Client: The site on this DUF3572 domain-containing protein mixes greasy helical surface and exposed backbone with charged side chains, mostly acidic. How does an antibody Fv cover the greasy parts while satisfying the polar ones?

The target is: MPKDENSNMQAESIAISALAFIAGDAELLPRFLAITGIEAASIRQAAREPGFLAGVLDFLLAHEPSLMRFASETGTDPASVAEARRRLPNGDDRFEAST

The starting design is: VH: EVQLVQSGAEVKKPGASVKVSCKASGYNIKFFIIHWVRQAPGQGLEWIGGINPHNGKTIYRRKFQGRVTMTADTSTSTVYMELSSLRSEDTAVYYCARMTLSGFAYWGQGTLVTVSS VL: DVQVTQSPSSLSASVGDRVTITCRSSQSVADEVGYNLLSWYLHKPGKAPQLLIYEASNRASGVPDRFSGSGSGTDFTLTISSLQPEDFATYYCMQYLQLPFTFGQGTKVEIK

Co-folded model of the target and the binder:
Amino acid sequence: MPKDENSNMQAESIAISALAFIAGDAELLPRFLAITGIEAASIRQAAREPGFLAGVLDFLLAHEPSLMRFASETGTDPASVAEARRRLPNGDDRFEAST
Amino acid sequence: EVQLVQSGAEVKKPGASVKVSCKASGYNIKFFIIHWVRQAPGQGLEWIGGINPHNGKTIYRRKFQGRVTMTADTSTSTVYMELSSLRSEDTAVYYCARMTLSGFAYWGQGTLVTVSS
Amino acid sequence: DVQVTQSPSSLSASVGDRVTITCRSSQSVADEVGYNLLSWYLHKPGKAPQLLIYEASNRASGVPDRFSGSGSGTDFTLTISSLQPEDFATYYCMQYLQLPFTFGQGTKVEIK
């Protein structure tokens, strides 16, 4: 597989892991839903949208305590989370801008 | 990088309406509620309400209920706040802001709305 | 609604001074787990507010360590350990435990 496609699959994997971390947390999940406005019943379907996974990583990256706990619990380096965000849609302005 | 860019200053007469825009970039607006906050001259910050751009659902502070309308256009990554039946006390700088677990981490630059005879 | 009251309304200080601002809410802003959902903002004329502190005591990204927050329940404090020229501004606390989100009335920090 091309390097860029393999790296994008790794970024999606990190984002899915982040979503699972949030969804399994009794405090984070309600706050995530309230901040995003996403209905709980819609999470699984939203996870298939290109921009949603980027939003999940933004949610953690904007809140250092949660980011550090995710990193600790999953063994994912915080810098890898930031790189994963950059590789997902809405993390690279060259691919999202239409003007 | 996340940016919120608002429309320019407005001058209105009492009884008119104003519609302020807030264009988001650097993220998918579909997945985050956008809030509006204002500051009148010599006054503090005041939360007005918020909109879920995905489904258009809104929450308004009670004092603005019936005068404020918030809308979203996800195709242009833009949210709007319209305030009607303007009074002199509605003169303020209006901000859009994005909530995170850390409170309001991202703000628009502000839009001055002046209501005068 | 949760009322939030700041003290003082204004103060005069010199570069290098320690500044303390307090914020009191009419009811607890602690969530079920015990996190205090209170944030502090810096606001200068002509600029957007800037997040300084969240959850009562956590510095936002890029905020210098001279800014610190403390407190719990209903009583909160923002401290600037050594005031700098760029710190002359109006400061606001905000509770975000429940709607409507409410700000304190602001504390203007002026050069002496």
């Amino acid at each position: 597989m091309p390097k860029d496609e393999n790296s994008n699959m790794q970024a999606e994997s990190i984002a899915i892991s982040a979503l699972a971390f949030i969804a399994g947390d009794a405090e984070l999940l309600p706050r995530f839903l309230a901040i995003t406005g996403i209905e709980a019943a819609s999470i699984r379907q939203a996870a298939r949208e290109p921009g949603f996974l980027a939003g999940v990583l933004d949610f953690l990256l904007a809140h250092e305590p949660s980011l550090m706990r995710f990193a600790s619990e999953t063994g994912t380096d915080p810098a890898s989370v930031a790189e994963a965000r950059r590789r997902l849609p809405n993390g690279d302005d060259r691919f999202e801008a239409s003007t | 990088e996340v940016q919120l860019v608002q429309s320019g200053a407005e001058v209105k007469k009492p009884g008119a309406s104003v519609k302020v825009s807030c264009k988001a970039s650097g993220y998918n607006i579909k997945f985050f509620i956008i809030h509006w906050v204002r500051q009148a001259p010599g006054q503090g910050l005041e939360w007005i309400g918020g909109i879920n751009p995905h489904n258009g659902k809104t929450i308004y502070r009670r004092k603005f209920q019936g005068r404020v309308t918030m809308t979203a256009d996800t195709s242009t990554s833009t949210v709007y706040m319209e305030l009607s039946s303007l009074r002199s006390e509605d003169t303020a700088v209006y901000y859009c802001a994005r909530m995170t677990l850390s409170g309001f981490a991202y703000w628009g630059q502000g839009t001055l709305v002046t209501v005068s005879s | 609604d949760v009322q939030v009251t700041q003290s003082p309304s204004s103060l005069s200080a010199s570069v290098g001074d320690r500044v303390t601002i307090t914020c009191r809410s009419s009811q607890s802003v602690a969530d079920e787990v015990g996190y205090n959902l209170l944030s502090w903002y810096l606001h200068k004329p002509g600029k957007a507010p800037q997040l300084l502190i969240y959850e009562a005591s956590n510095r936002a990204s890029g905020v210098p360590d001279r800014f610190s927050g403390s407190g719990s329940g209903t009583d909160f404090t923002l401290t600037i350990s050594s005031l700098q020229p760029e710190d002359f501004a109006t400061y606001y606390c905000m509770q975000y435990l429940q709607l409507p989100f409410t700000f304190g009335q602001g504390t203007k920090v002026e050069i002496k």

Consultant: We can compare mutants one by one. Every structure and binding effect here is computed, and none is measured. H: and L: mark the binder's heavy and light chains, target residues have no prefix, and numbering runs sequentially along each chain.

Client: In CDR-L1, L:V33 rests against E27. What does V to Y at position L:33 do to affinity?

Consultant: It raises predicted affinity greatly, and this becomes the working design. The tyrosine keeps the E27 contact and hydrogen bonds to the A26 backbone. L:D31 no longer sits near the like-charged E27, and CDR-H1 gains bonds to N90, G91 and D92. The benefit may owe as much to the interface resettling without valine as to the ring itself.

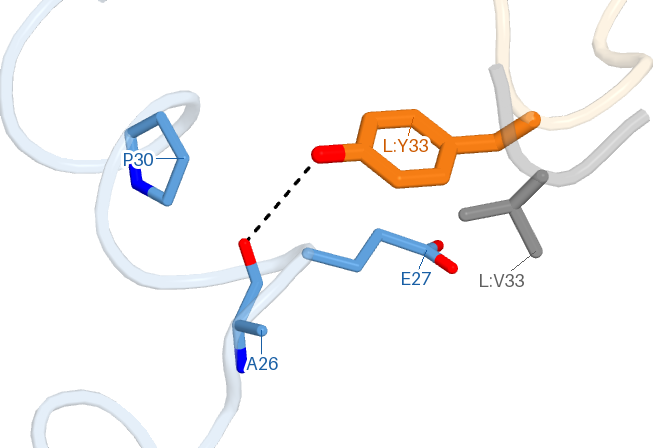
V to Y at position L:33 near A26 and E27, with the old side chain gray, the new one orange and target residues blue. Each close-up shows one of several predicted models, with close polar atoms joined by dashes; the discussion ignores those that don't recur across predictions.

Client: H:F32, in CDR-H1, lies against I35, G55 and D58. Is F to H at position H:32 expected to increase affinity?

Consultant: No; a large decrease is expected. Histidine makes a backbone hydrogen bond with T36 but gives up the packing. A smaller, more polar ring probably covers this patch poorly.

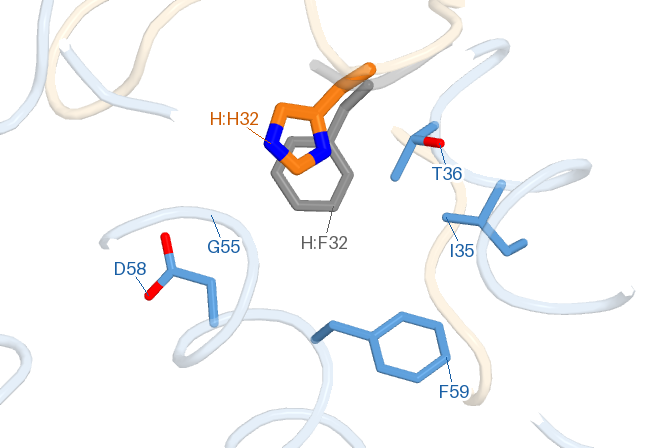
F to H at position H:32, with I35, T36, G55 and D58.

Client: H:T100, in CDR-H3, touches A62. Would T to F at position H:100 be worth keeping?

Consultant: No, predicted binding declines sharply. The mutant cannot be placed reliably on the target, so its contacts are unknown. The ring may simply be too big for the space.

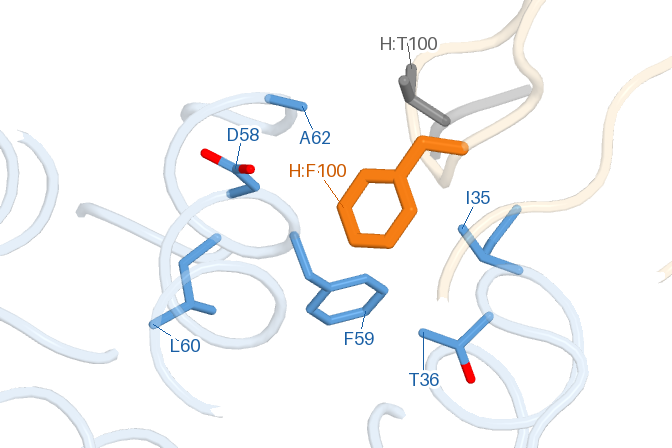
T to F at position H:100, overlaid on the working design's pose near I35, F59 and A62.

Client: L:D31 now has no consistent target contact. Is D to T at position L:31 likely to gain or lose affinity?

Consultant: Likely to gain, and the change joins the working design. Threonine nestles against E27 and hydrogen bonds to it. A neutral hydroxyl presumably suits that acid better than another negative charge does.

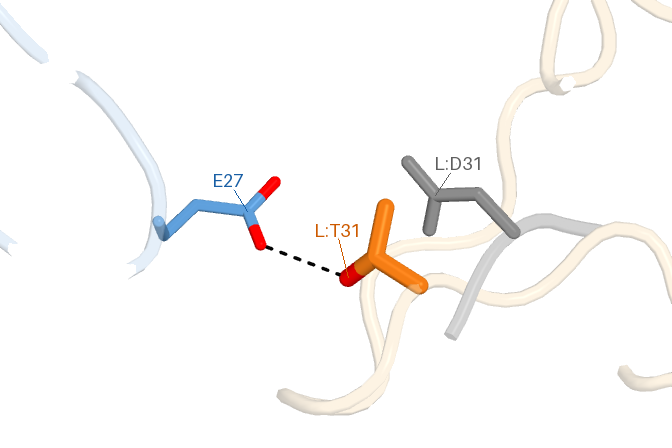
D to T at position L:31 beside E27.

Client: H:F31 contacts E49, G51 and F52, while H:H54 in CDR-H2 hydrogen bonds to E49. Is F to Q at position H:31, with H to R at position H:54, an upgrade?

Consultant: Yes, a predicted upgrade, and both are carried forward. Glutamine settles against G55, and arginine forms a salt bridge with E49. The charge pairing is a plausible contributor, but the changes arrive together, so neither can take the credit.

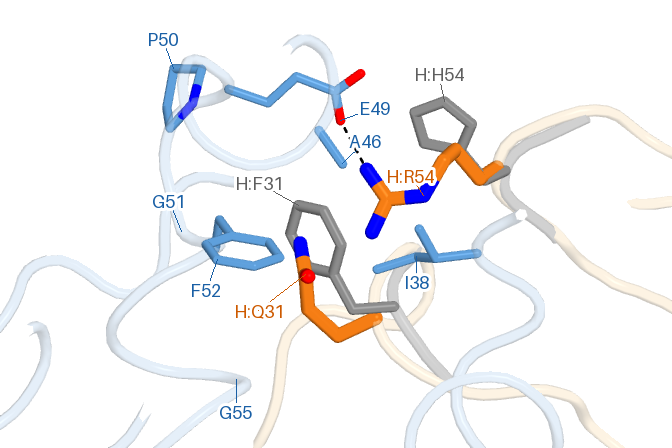
F to Q at position H:31 and H to R at position H:54, with E49, G51, F52 and G55.

Client: L:Y35, in CDR-L1, leans on E27. What does Y to K at position L:35 do to the strength of the complex?

Consultant: Nothing notable is predicted, so tyrosine stays. Lysine keeps the contact and adds a salt bridge to E27, but L:T31 loses its bond to that acid and CDR-H3 loses some packing. These effects may cancel.

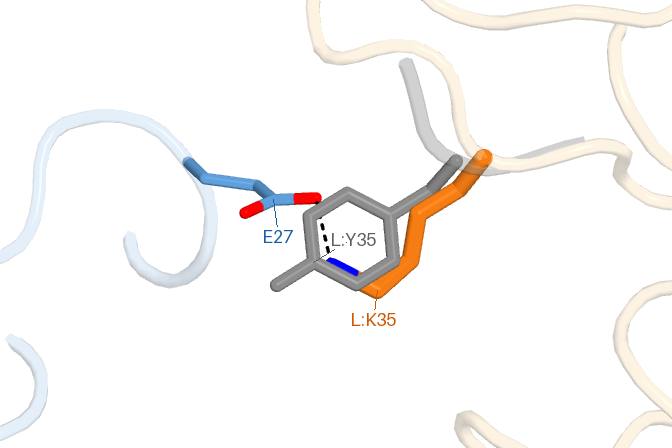
Y to K at position L:35 beside E27.

Client: H:N28 touches N90 and hydrogen bonds to its backbone. What does N to Q at position H:28 do to affinity?

Consultant: Computed affinity holds steady, and asparagine stays. The longer amide still touches N90 but loses the bond. A new salt bridge from H:K30 to E49, and contact between H:Q31 and F52, perhaps compensate.

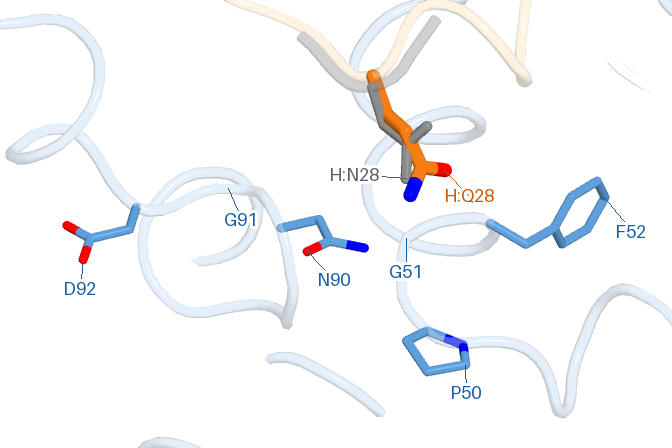
N to Q at position H:28 near N90, G91 and D92.

Client: L:Y33 now lies against A26 and E27, and the framework residue L:Y54 against H63 and P65. Is Y to G at position L:33, with Y to F at position L:54, expected to increase affinity?

Consultant: No; little difference is expected, and neither is adopted. Glycine only grazes E27, while phenylalanine keeps both contacts. Unless the changes offset each other, the L:33 ring and L:54 hydroxyl both seem dispensable here. That hints that removing valine matters in the earlier L:33 gain.

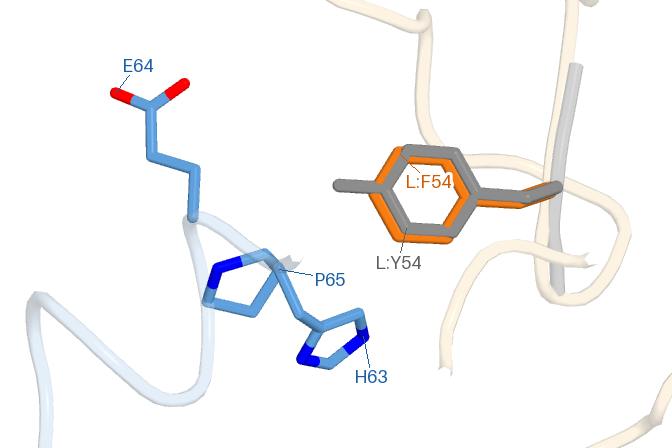
Y to F at position L:54, with H63, E64 and P65.

Client: In the working design, H:F32 covers I35, T36, G55, D58 and F59. Would F to R at position H:32 be worth keeping?

Consultant: No, modelled binding declines. Arginine reaches I35 and G55 and bonds to the G55 backbone, but loses the other contacts and forms no salt bridge with D58. As with histidine, a polar bond seems a poor trade for the phenyl ring's packing.

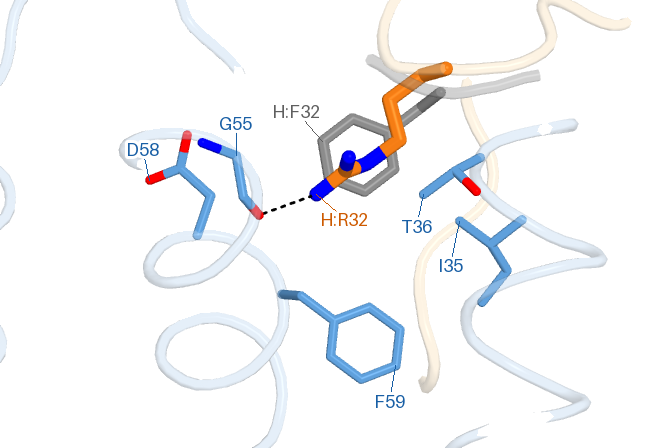
F to R at position H:32 among I35, T36, G55, D58 and F59.

Client: H:M99, in CDR-H3, sits against I35. Is M to I at position H:99 likely to gain or lose affinity?

Consultant: Likely neither, so methionine remains. The shorter isoleucine hardly reaches I35, while H:Q31 picks up F52. This particular contact with I35 appears to contribute little.

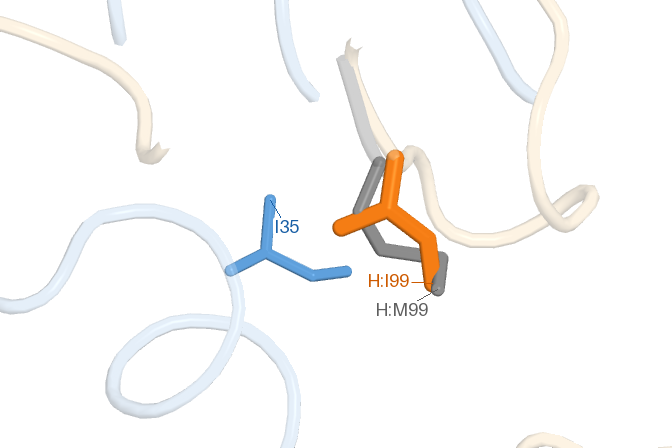
M to I at position H:99 beside I35.

Client: H:Y27 only brushes D58, R85, N90 and D92. Is Y to N at position H:27 an upgrade over the working design?

Consultant: No, it is a large predicted downgrade. Asparagine touches G51 and bonds to its backbone, and its own backbone bonds to D92. However, H:Q31 loses G55 and H:F32 loses I35. The tyrosine may brace CDR-H1 so that its neighbours can pack.

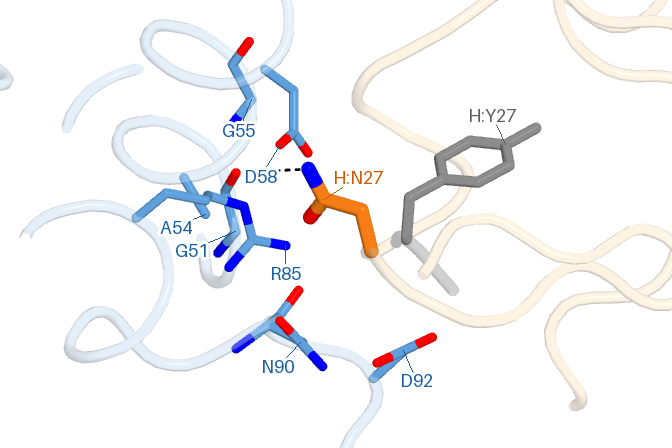
Y to N at position H:27, with G51, D58, R85, N90 and D92.

Client: Back to L:Y35 and its contact with E27. What does Y to V at position L:35 do to the strength of the complex?

Consultant: Nothing notable in the prediction, and the working design stands. Valine also rests on E27, suggesting that this contact needs no aromatic ring.

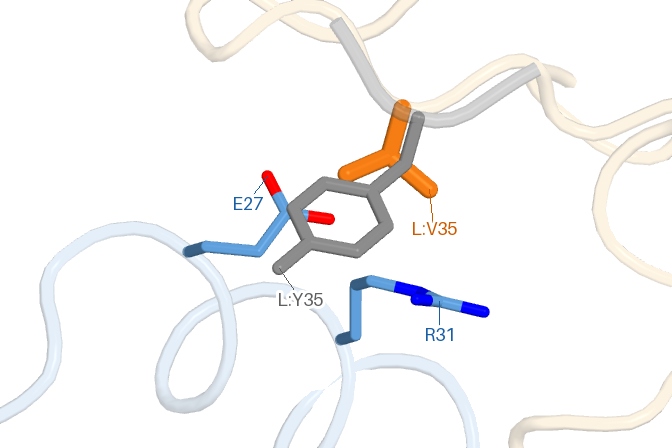
Y to V at position L:35 near E27 and R31.

Client: H:F32 covers the patch around I35 and G55, and H:R54 pairs with E49. What does F to R at position H:32, with R to S at position H:54, do to affinity?

Consultant: It lowers predicted affinity greatly. The binder shifts, H:R32 makes only a bond to the G55 backbone, and serine finds no lasting partner. The drop is larger than with H:R32 alone, which suggests that the E49 salt bridge helps, at least in this background.

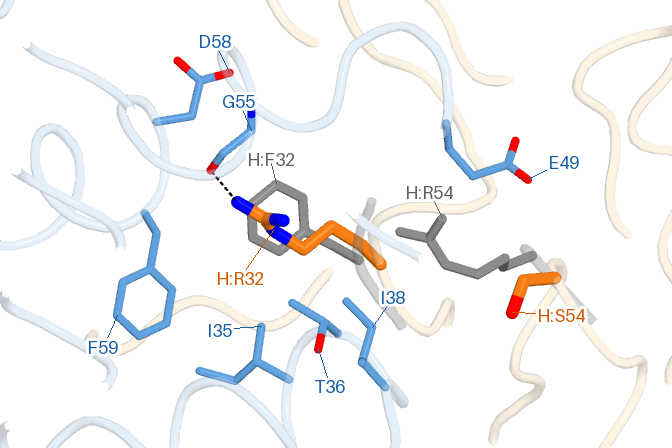
F to R at position H:32 and R to S at position H:54, with I35, E49, G55 and F59.

Client: Is Y to T at position L:35, again replacing the ring against E27, expected to increase affinity?

Consultant: No; it is expected to stay about level, so tyrosine is retained. Threonine hydrogen bonds to E27, while L:T31 stops packing there. One interaction with this acid apparently substitutes for another.

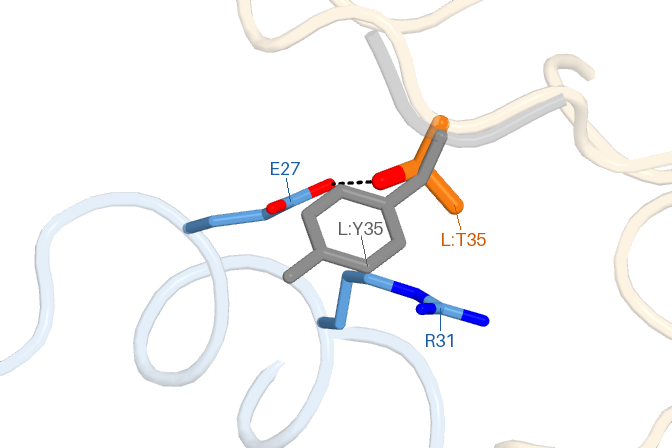
Y to T at position L:35 near E27 and R31.

Client: Take H:Y27 again, with its glancing contacts to D58, R85, N90 and D92. Is Y to S at position H:27 likely to gain or lose affinity?

Consultant: Likely to lose a great deal. Serine still skims D58, R85 and N90, yet H:F32 comes away from I35, T36 and G55. Two smaller replacements both disturb that phenylalanine, supporting the idea that tyrosine shapes the loop.

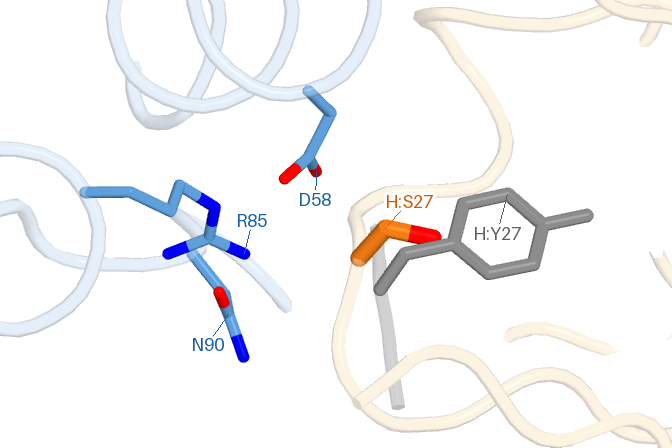
Y to S at position H:27, with D58, R85 and N90.

Client: H:Y106, in CDR-H3, makes only faint contact with A62. Is Y to V at position H:106 an upgrade?

Consultant: No, a downgrade is predicted. Valine has no stable target contact, H:F32 loses T36 and G55, and H:I33 loses T36. The effect looks indirect, perhaps through weaker support for the heavy-chain loops.

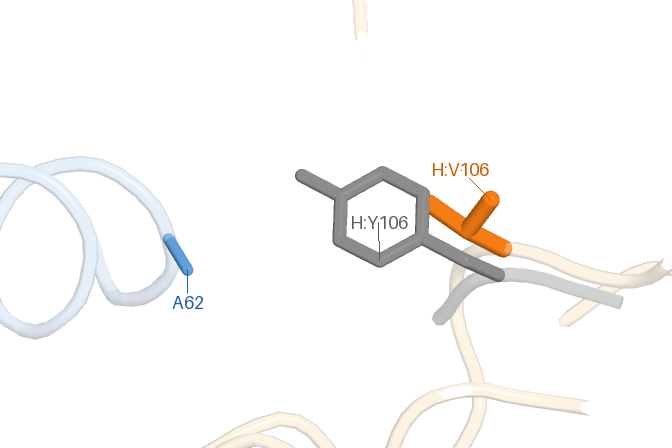
Y to V at position H:106 near A62.

Client: H:T100 sits against A62. What does T to L at position H:100 do to the strength of the complex?

Consultant: It weakens the modelled complex. Leucine still touches A62, but CDR-H1 rearranges its hydrogen bonds, H:Q31 loses G55 and H:F32 loses F59. Since phenylalanine fares worse still, limited room is a reasonable inference.

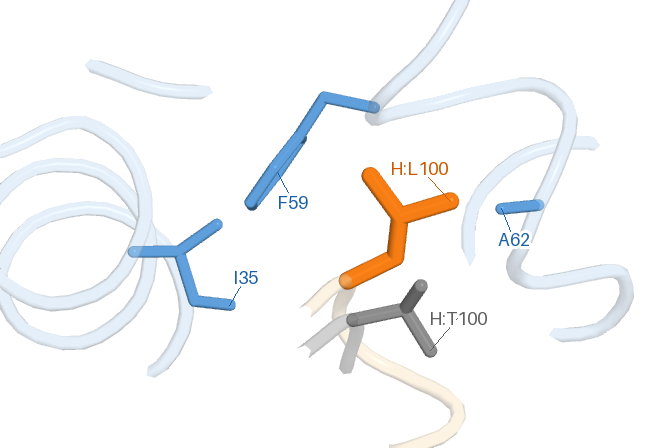
T to L at position H:100, with I35, F59 and A62.

Client: Which design ranks best overall?

Consultant: The working design, carrying V to Y at position L:33, D to T at position L:31, F to Q at position H:31 and H to R at position H:54. Its predicted binding is far better than the start's, and its interface is modelled with confidence.

Its sequence is: VH: EVQLVQSGAEVKKPGASVKVSCKASGYNIKQFIIHWVRQAPGQGLEWIGGINPRNGKTIYRRKFQGRVTMTADTSTSTVYMELSSLRSEDTAVYYCARMTLSGFAYWGQGTLVTVSS VL: DVQVTQSPSSLSASVGDRVTITCRSSQSVATEYGYNLLSWYLHKPGKAPQLLIYEASNRASGVPDRFSGSGSGTDFTLTISSLQPEDFATYYCMQYLQLPFTFGQGTKVEIK

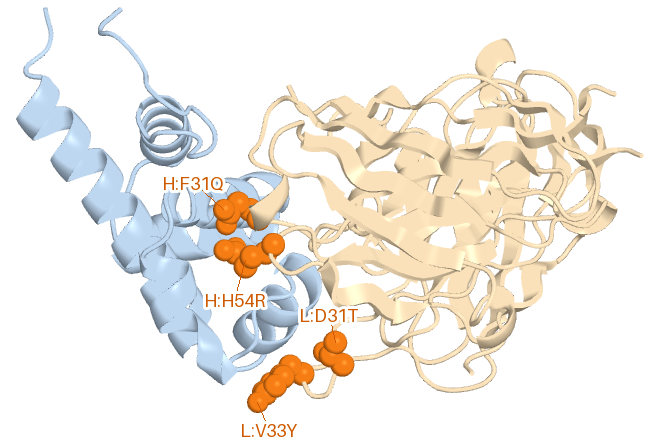
The whole final complex, target pale blue and binder pale orange, with side chains that differ from the start as orange spheres.

Client: So what does this target want from a binder?

Consultant: The predictions favor a hydrophobic centre, with phenylalanine at H:32 spanning I35, G55 and F59, and compact threonine at H:100 against A62. H:L101 also covers I35 and F59, and H:I33 pairs backbones with I35, though no mutant tests either.

Around that centre, they favor partners suited to the acids: neutral threonine at L:31 for E27, and arginine at H:54 for E49, alongside glutamine at H:31. Untested salt bridges join H:K57 to E39 and L:E55 to R31. Tyrosine outranks valine at L:33, although its ring may be unnecessary, and L:35 accepts varied side chains.

They disfavor polar or charged replacements at H:32, bulk at H:100 and an acid at L:31. They also disfavor shrinking H:Y27 or H:Y106, which scarcely touch the target but seem to hold the central contacts in place.